Student: How does a binder grip a surface so rich in glycine that it often has only backbone to hold? That is the problem at this site on a bacterial DUF2249 domain-containing protein.

The target is: MKNDARAGKESPIACDMGAIAPGLRGRHVATGGEVFRAVSEIRELPDGYLFRLPAEPDTLLKTAEFISLERLCCPFLGFTLAAEPEGGPVWLRLTGREGVKEFIREEVGGLLGVAIDWEVAR

The starting minibinder, 85 residues long, is: SEEAERIFDIIKYYLKNGVDEALAYYLIMRLVDRYIESEDFDKALAVIRELMKIAEKKGDEDLLIMLNYFYDRAEEVREEYERRQ

Predicted complex (target, then binder):
């Protein structure tokens, strides 16, 4: 009897900065930091976190830029960028499998250089 | 801490020798985060300044972008900390 649970392969839950071209890595870190510094609300999800971002034109462009490179170094992350109607908030959702929530906490904390209150008030 | 000092030496070696630079970027992020979390702001700023000199000597403008972000961030966190004491 063989263990066939490994038929599909999943990327390890670890940052691979080498997947980002040289000359873009520092900019990517700074962009990620700026995106998460602008966060005004964090909501915990069963499989990730939802981040409220400012409802400003530059928010969408900067966040999409972050996603475009972050998905290279962190292929285990799922990304959703949503803009609510009528000038409503912008949301960034980061999701993934077991272990990804801890990764998100560590990486966002590292980008910001501060402890973040990850427990969501209901 | 002794671990943080070893990590800093590794970062400097990688940058000065042009090896494992992708890993060096990640280690810088983690090192700065560690110093700020431990409220060692003087050490955080000193490390960032030293790395800026290395980046300037190499002409690595992308690294300077990251280091300027962390310098400004560390100063903001220090100022917030001092307001709370």
């Amino acid at each position: 009897m063989k263990n066939d649970a490994r038929a599909g392969k999943e990327s390890p839950i670890a940052c691979d900065m080498g997947a980002i071209a040289p000359g873009l890595r520092g900019r990517h870190v700074a962009t990620g930091g700026e995106v998460f510094r602008a966060v005004s609300e964090i909501r915990e999800l069963p499989d990730g976190y939802l981040f409220r971002l400012p409802a400003e034109p530059d928010t969408l462009l900067k966040t999409a830029e972050f996603i475009s490179l972050e998905r290279l170094c962190c292929p285990f992350l799922g990304f959703t960028l949503a803009a609510e109607p009528e000038g409503g908030p912008v949301w960034l959702r980061l999701t993934g499998r077991e272990g990804v929530k801890e990764f998100i906490r560590e990486e966002v904390g590292g980008l910001l250089g501060v402890a973040i209150d990850w427990e969501v008030a209901r | 801490s002794e671990e943080a000092e070893r990590i800093f030496d590794i970062i400097k070696y990688y940058l000065k020798n042009g090896v494992d630079e992708a890993l060096a970027y990640y280690l810088i992020m983690r090192l700065v985060d560690r110093y700020i979390e431990s409220e060692d702001f003087d050490k955080a700023l000193a490390v960032i300044r030293e790395l800026m000199k290395i980046a300037e000597k190499k002409g690595d403008e992308d690294l300077l972008i990251m280091l300027n972000y962390f310098y400004d961030r560390a100063e903001e966190v220090r100022e917030e900390y001092e307001r709370r004491q």

Tutor: Glycine lets side chains come close, whether to pack or to form hydrogen bonds. Binder helices 2 and 4 mainly cover two target stretches, G23 to R37 and G110 to V114. Every structure and binding outcome here is predicted, not measured.

Student: With the starting design as the current lead, does the binder attach better after R73E?

Tutor: No, it is predicted to attach far less well. R73, on helix 4, lies against target R37 despite their like charges and hydrogen-bonds to the backbone of target L112. Glutamate cannot donate that bond and only grazes target R37 and L111. The binder shifts, and its I36, Y69 and V77 lose contacts too.

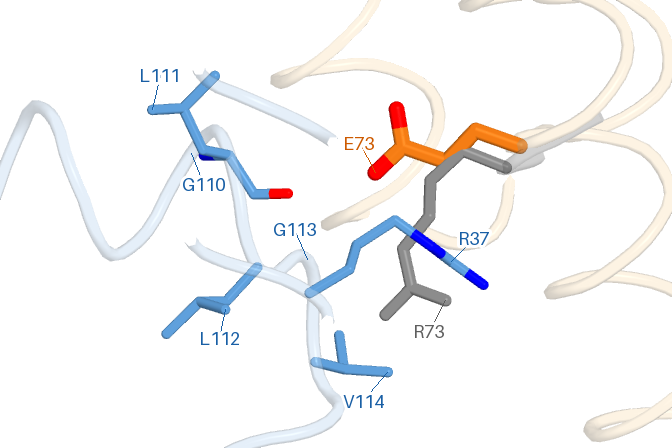
R73E, with the old side chain gray, the new one orange and target residues, including R37 and L112, blue. Each close-up shows one of several predicted models, with close polar atoms joined by dashes; only those that persist from model to model count as bonds in the text.

Student: Does the E21M variant bind less well than the current lead?

Tutor: Yes, less well in the prediction. At this helix 2 position, glutamate and methionine both just brush target R25, so the contacts do not explain the loss.

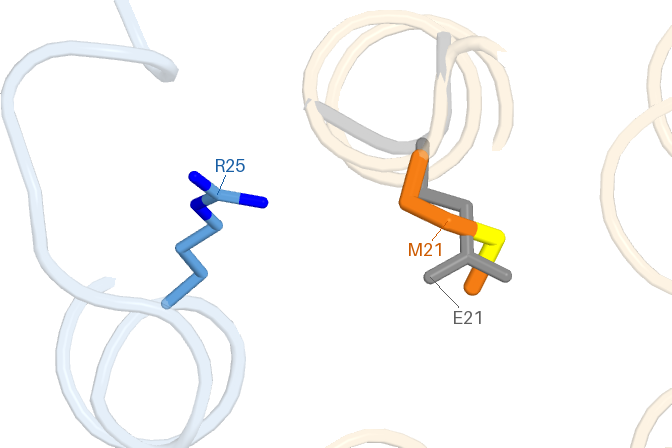
E21M beside target R25.

Student: Where does I36N stand relative to the current lead?

Tutor: Far behind in predicted binding. I36, on helix 2, rests against target G113, whereas the asparagine variant cannot be placed reliably on the target. This design may depend on that nonpolar contact to stay seated.

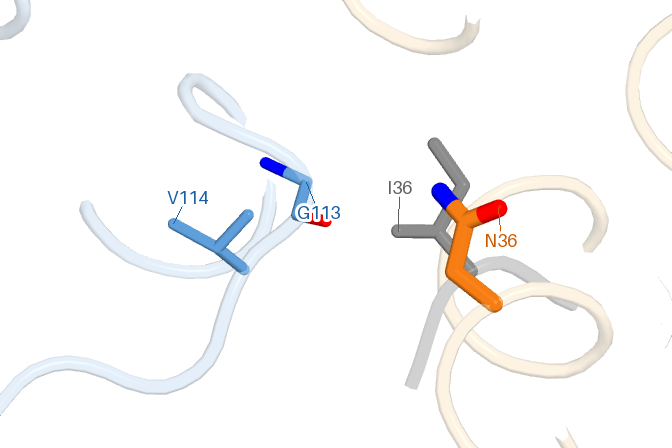
I36N laid onto the earlier design's pose, with target G113 and V114.

Student: Does F70L weaken binding?

Tutor: No, predicted binding looks unaffected. F70, on helix 4, touches target V29, while leucine finds no steady partner. Binder I36 also leaves target G113, but binder Y69 and E80 pick up target V29 and V114, respectively, which may compensate.

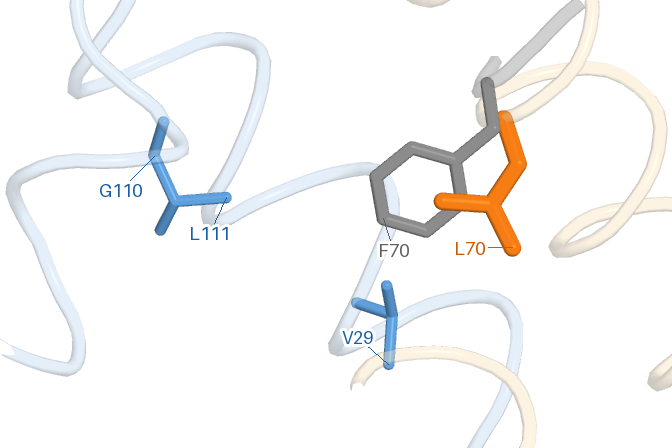
F70L with target V29, G110 and L111.

Student: Does the binder attach better after D33R?

Tutor: Yes, it is predicted to attach better, and this becomes the current lead. D33, on helix 2, simply lies against target G110. Arginine reaches target E106, forming a salt bridge and a hydrogen bond to its backbone, and runs along target G109 and G113. Binder E37 gains a bond to the backbone of target A115, although binder Y26 leaves target C15. A long, positive hydrogen-bond donor seems to suit this acidic helix end.

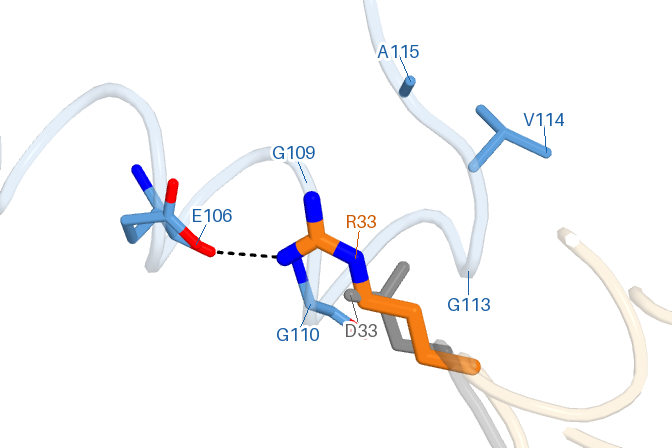
D33R with target E106, G109, G110 and G113.

Student: Does adding A22R make it bind less well?

Tutor: Yes, far less well, as modelled. A22, on helix 2, nestles against target M17. Arginine trades that for a salt bridge with target D16, and binder E37 loses its bond to target A115. The new charge pair apparently cannot repay the disturbed fit.

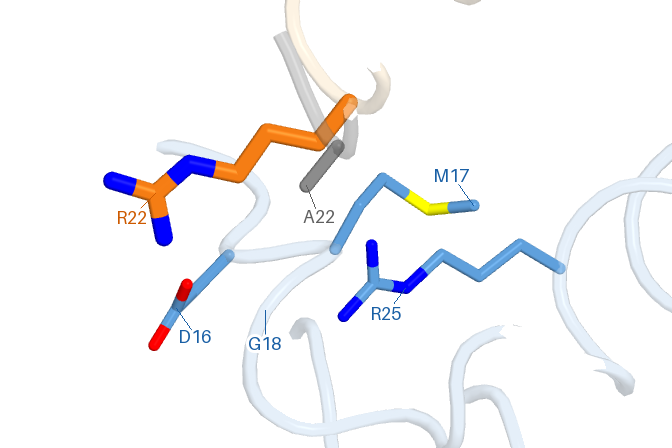
A22R with target D16 and M17.

Student: Where does I36N stand when made on the current lead, with R33 present?

Tutor: Ahead in predicted binding, so D33R+I36N becomes the current lead. Where isoleucine only leans on target G113, asparagine hydrogen-bonds to its backbone, and binder R33 gains contact with target A115. The same substitution does badly alongside D33, so R33 plausibly holds this region where asparagine can make its bond.

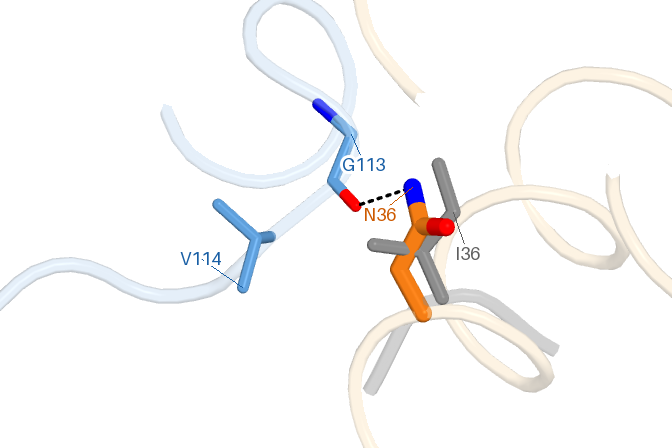
I36N with target G113 and V114.

Student: Does Y69F weaken binding?

Tutor: No, computed binding is about the same. Y69, on helix 4, covers target A30, G33 and R37 and hydrogen-bonds to the backbone of target L111. Phenylalanine loses that bond but lies over target A30, G33 and E34, suggesting that the hydroxyl is dispensable. The current lead keeps tyrosine.

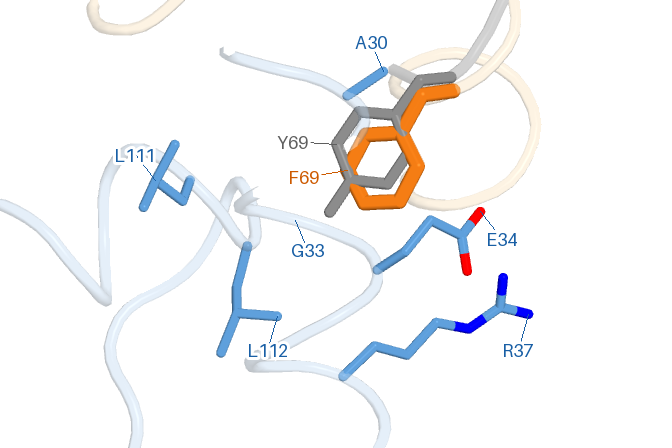
Y69F with target A30, G33, E34, R37 and L111.

Student: Does the binder attach better after M29Y?

Tutor: No, it is expected to attach far less well. Binder M29, on helix 2, fits against target V29, G110 and L111. Tyrosine keeps only G110 of these and hydrogen-bonds to target E107, while binder R33 and E37 lose some packing. Nonpolar contact probably matters more here than an added polar bond.

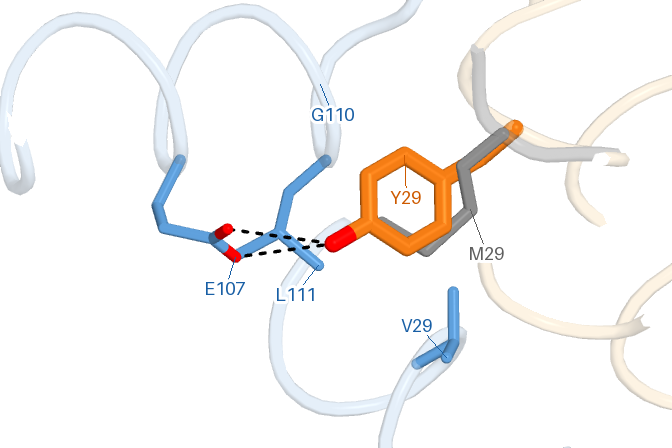
M29Y with target V29, E107, G110 and L111.

Student: Does the M29I variant bind less well than the current lead?

Tutor: No, about as well in the prediction. Isoleucine gives up target L111 but retains target V29 and G110. Set beside tyrosine, this suggests that a moderately sized nonpolar side chain reaching target V29 is enough.

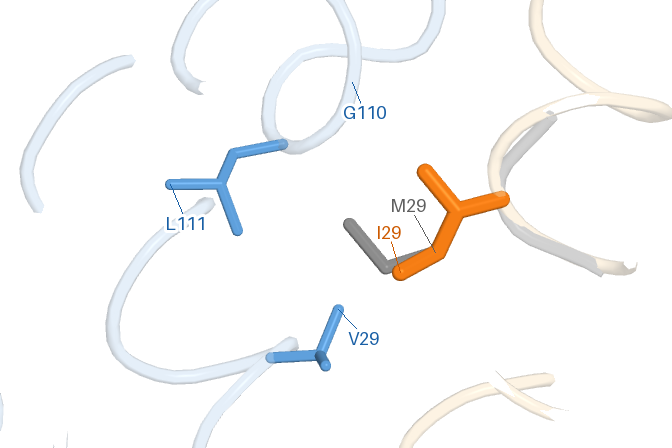
M29I with target V29, G110 and L111.

Student: Where does Y69R stand?

Tutor: Far behind the current lead in predicted binding. The ring over target A30 and G33 is gone, and no dependable binding arrangement emerges. Arginine may be a poor cover for that flat patch, and it could bring positive charge near target R37.

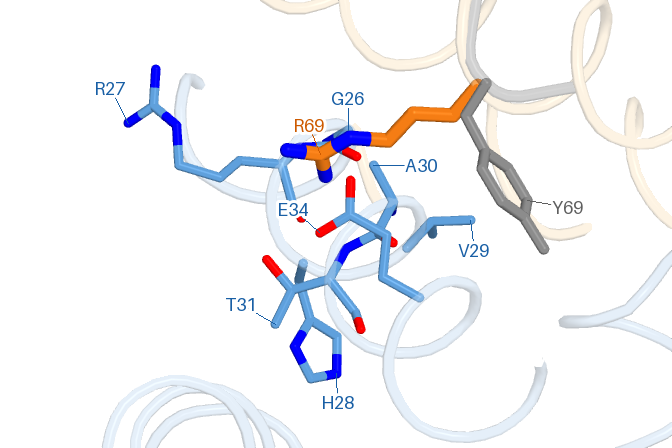
Y69R laid onto the earlier design's pose, with target V29, A30 and E34.

Student: Does F70Y weaken binding?

Tutor: No, modelled binding looks unaffected. Tyrosine preserves the contact with target V29 and adds a hydrogen bond to the backbone of target G110, without evident benefit. Since leucine is also tolerated, this position seems permissive.

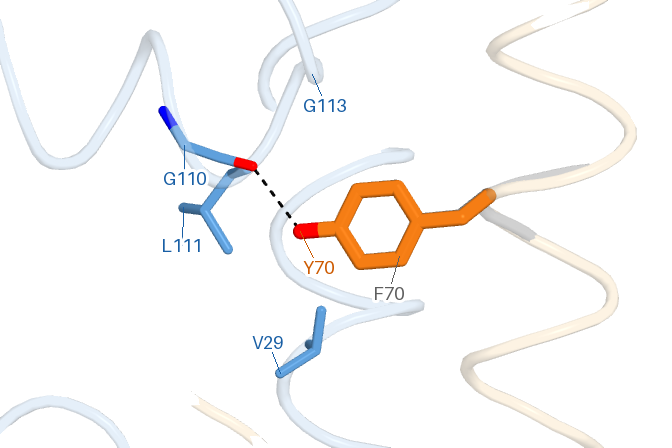
F70Y with target V29 and G110.

Student: Does the binder attach better after I65P?

Tutor: No, predicted attachment is far worse. Both residues touch target R27, but contacts rearrange elsewhere: some form, while binder M29, R33 and D62 each lose some packing. Proline lacks the backbone NH that a helix uses for hydrogen bonding, so it may distort helix 4.

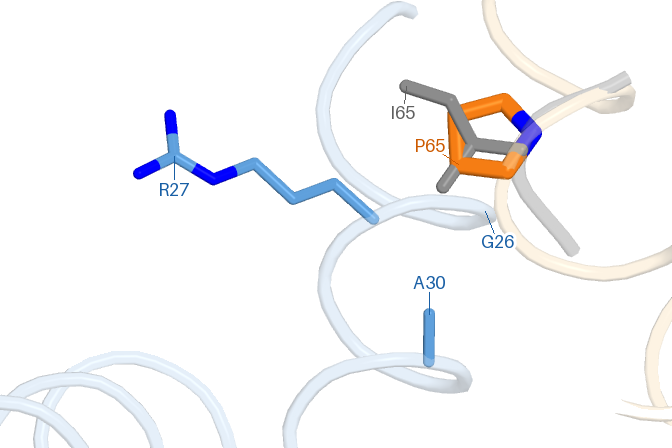
I65P with target G26, R27 and A30.

Student: Does the M66H variant bind less well than the current lead?

Tutor: Yes, far less well by prediction. M66, on helix 4, lies across target G26 and V29, and with histidine the binder has no convincing placement. A rigid, polar ring probably cannot replace a flexible, nonpolar chain in such close quarters.

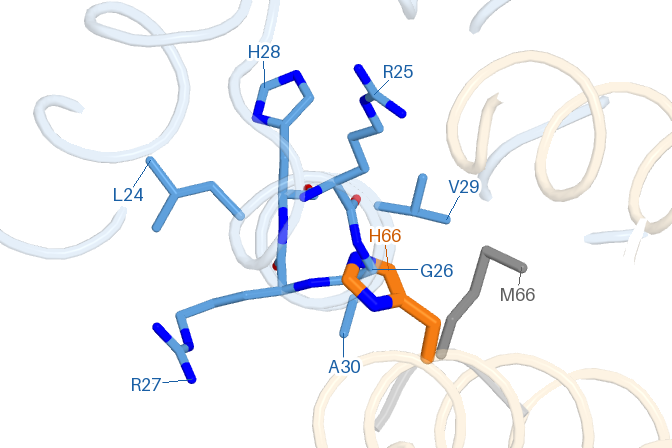
M66H laid onto the earlier design's pose, with target G26 and V29.

Student: Where does Y69L stand relative to the current lead?

Tutor: Far behind in computed binding. Leucine still touches target A30 and G33 but loses target R37 and the bond to L111. A new salt bridge between binder D62 and target R27 does not rescue it. Phenylalanine also lacks the L111 bond yet holds level, so the broad aromatic face is probably what counts.

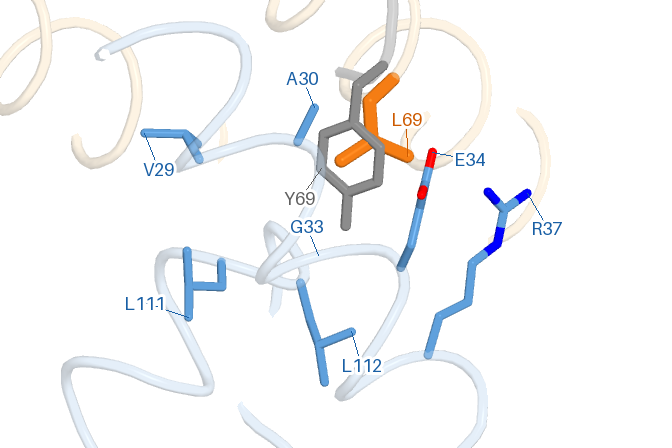
Y69L with target A30, G33, R37 and L111.

Student: Does A22P weaken binding?

Tutor: No, predicted binding is much as before. Proline keeps alanine's contact with target M17 and adds target G18 and R25, while binder Y25 also reaches target M17. Given the arginine result, compactness seems to matter here, and this spot accommodates proline as binder position 65 does not.

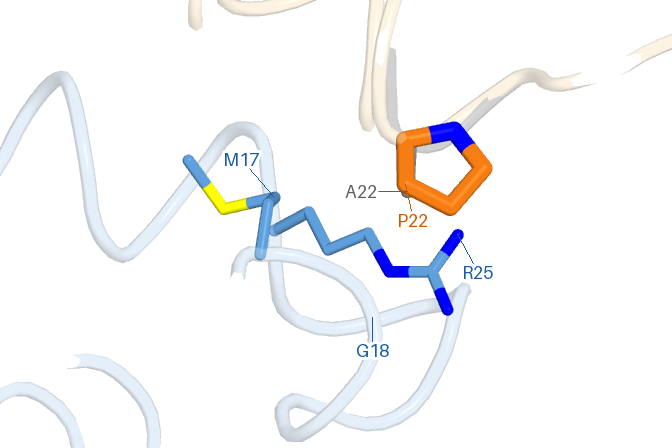
A22P with target M17, G18 and R25.

Student: Does the binder attach better after M66W?

Tutor: No, it is modelled to attach far less well. Tryptophan meets target G26 and V29 as methionine does, but binder Y25 loses target G26, and binder M29 loses target V29 and L111. The bulky ring appears to push its neighbours off the surface.

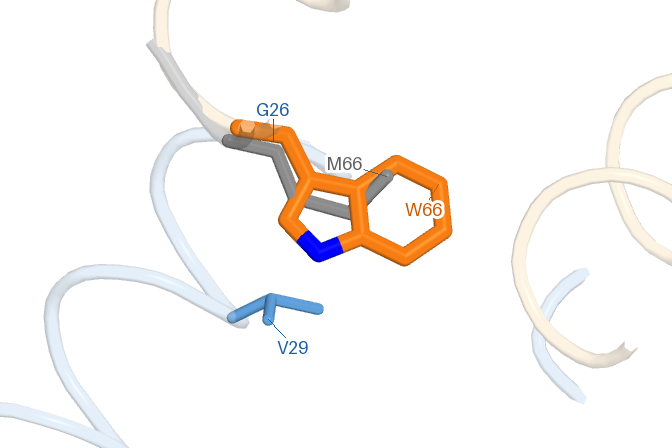
M66W with target G26 and V29.

Student: Does the R73Y variant bind less well than the current lead?

Tutor: Yes, less well in the prediction. Tyrosine removes the like-charge pairing and lies against target R37, L112 and V114, but forfeits the hydrogen bond to the L112 backbone. Glutamate loses that bond too, suggesting that it outweighs the repulsion arginine faces.

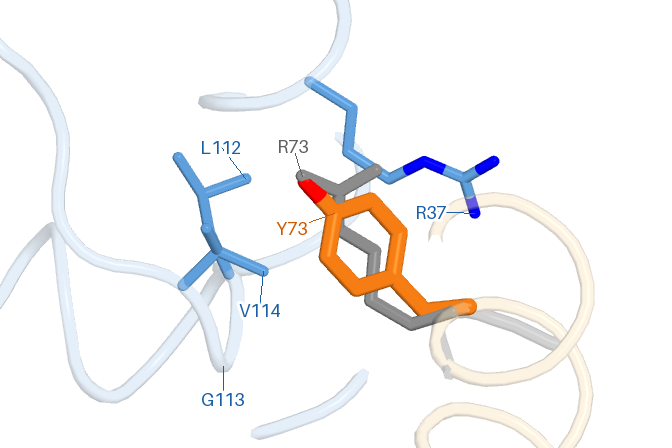
R73Y with target R37, L112 and V114.

Student: Where does I65L stand?

Tutor: Level with the current lead in predicted binding. Leucine rests on target R27 just as isoleucine does and sits comfortably in a helix, which fits the idea that proline's trouble here lies in the backbone.

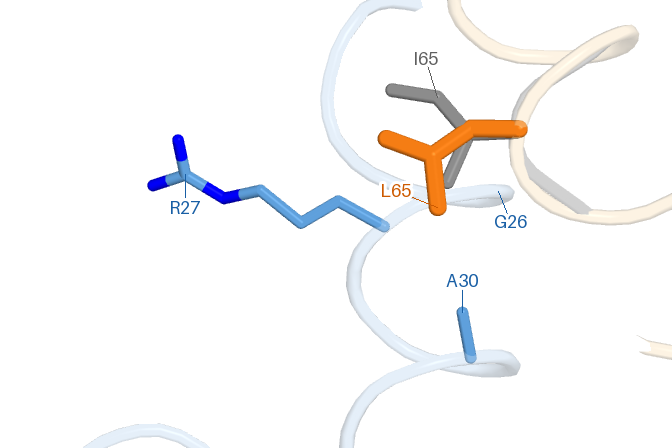
I65L with target G26, R27 and A30.

Student: Which design is best overall?

Tutor: D33R+I36N, which is predicted to bind far better than the start, with a confidently modelled interface. No other substitution is carried forward.

Its sequence is: SEEAERIFDIIKYYLKNGVDEALAYYLIMRLVRRYNESEDFDKALAVIRELMKIAEKKGDEDLLIMLNYFYDRAEEVREEYERRQ

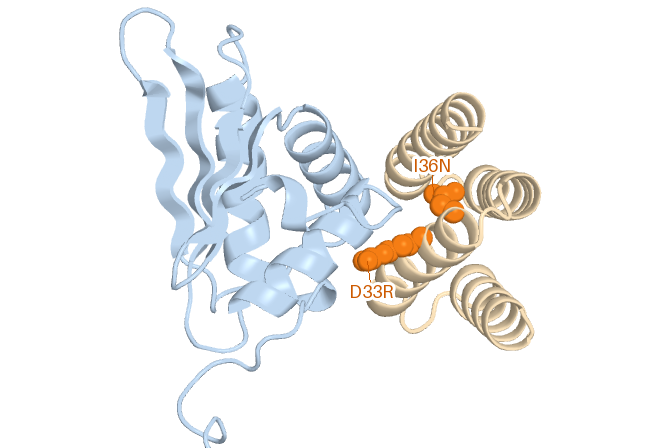
The final complex, with the target pale blue, the binder pale orange and the side chains changed by D33R+I36N as orange spheres.

Student: What does this target want from a binder?

Tutor: The predictions favor hydrogen bonds to the target backbone from E106 to A115. These come from binder R33, which also pairs with the charge of target E106, from R73, and from N36 once R33 is present. Binder E37 bonds there too, binder D62 holds the backbone of target R25 to R27, and binder E76 pairs with target R37, though no variant tests those three.

For packing, they favor an aromatic ring at binder position 69, methionine at 66, methionine or isoleucine at 29, isoleucine or leucine at 65, and a compact residue at 22, with more freedom at 70. They disfavor arginine at 22 or 69, leucine at 69, tyrosine at 29, histidine or tryptophan at 66, proline at 65, methionine at 21, and glutamate or tyrosine at 73. A new polar contact seems to help only when the surrounding fit survives.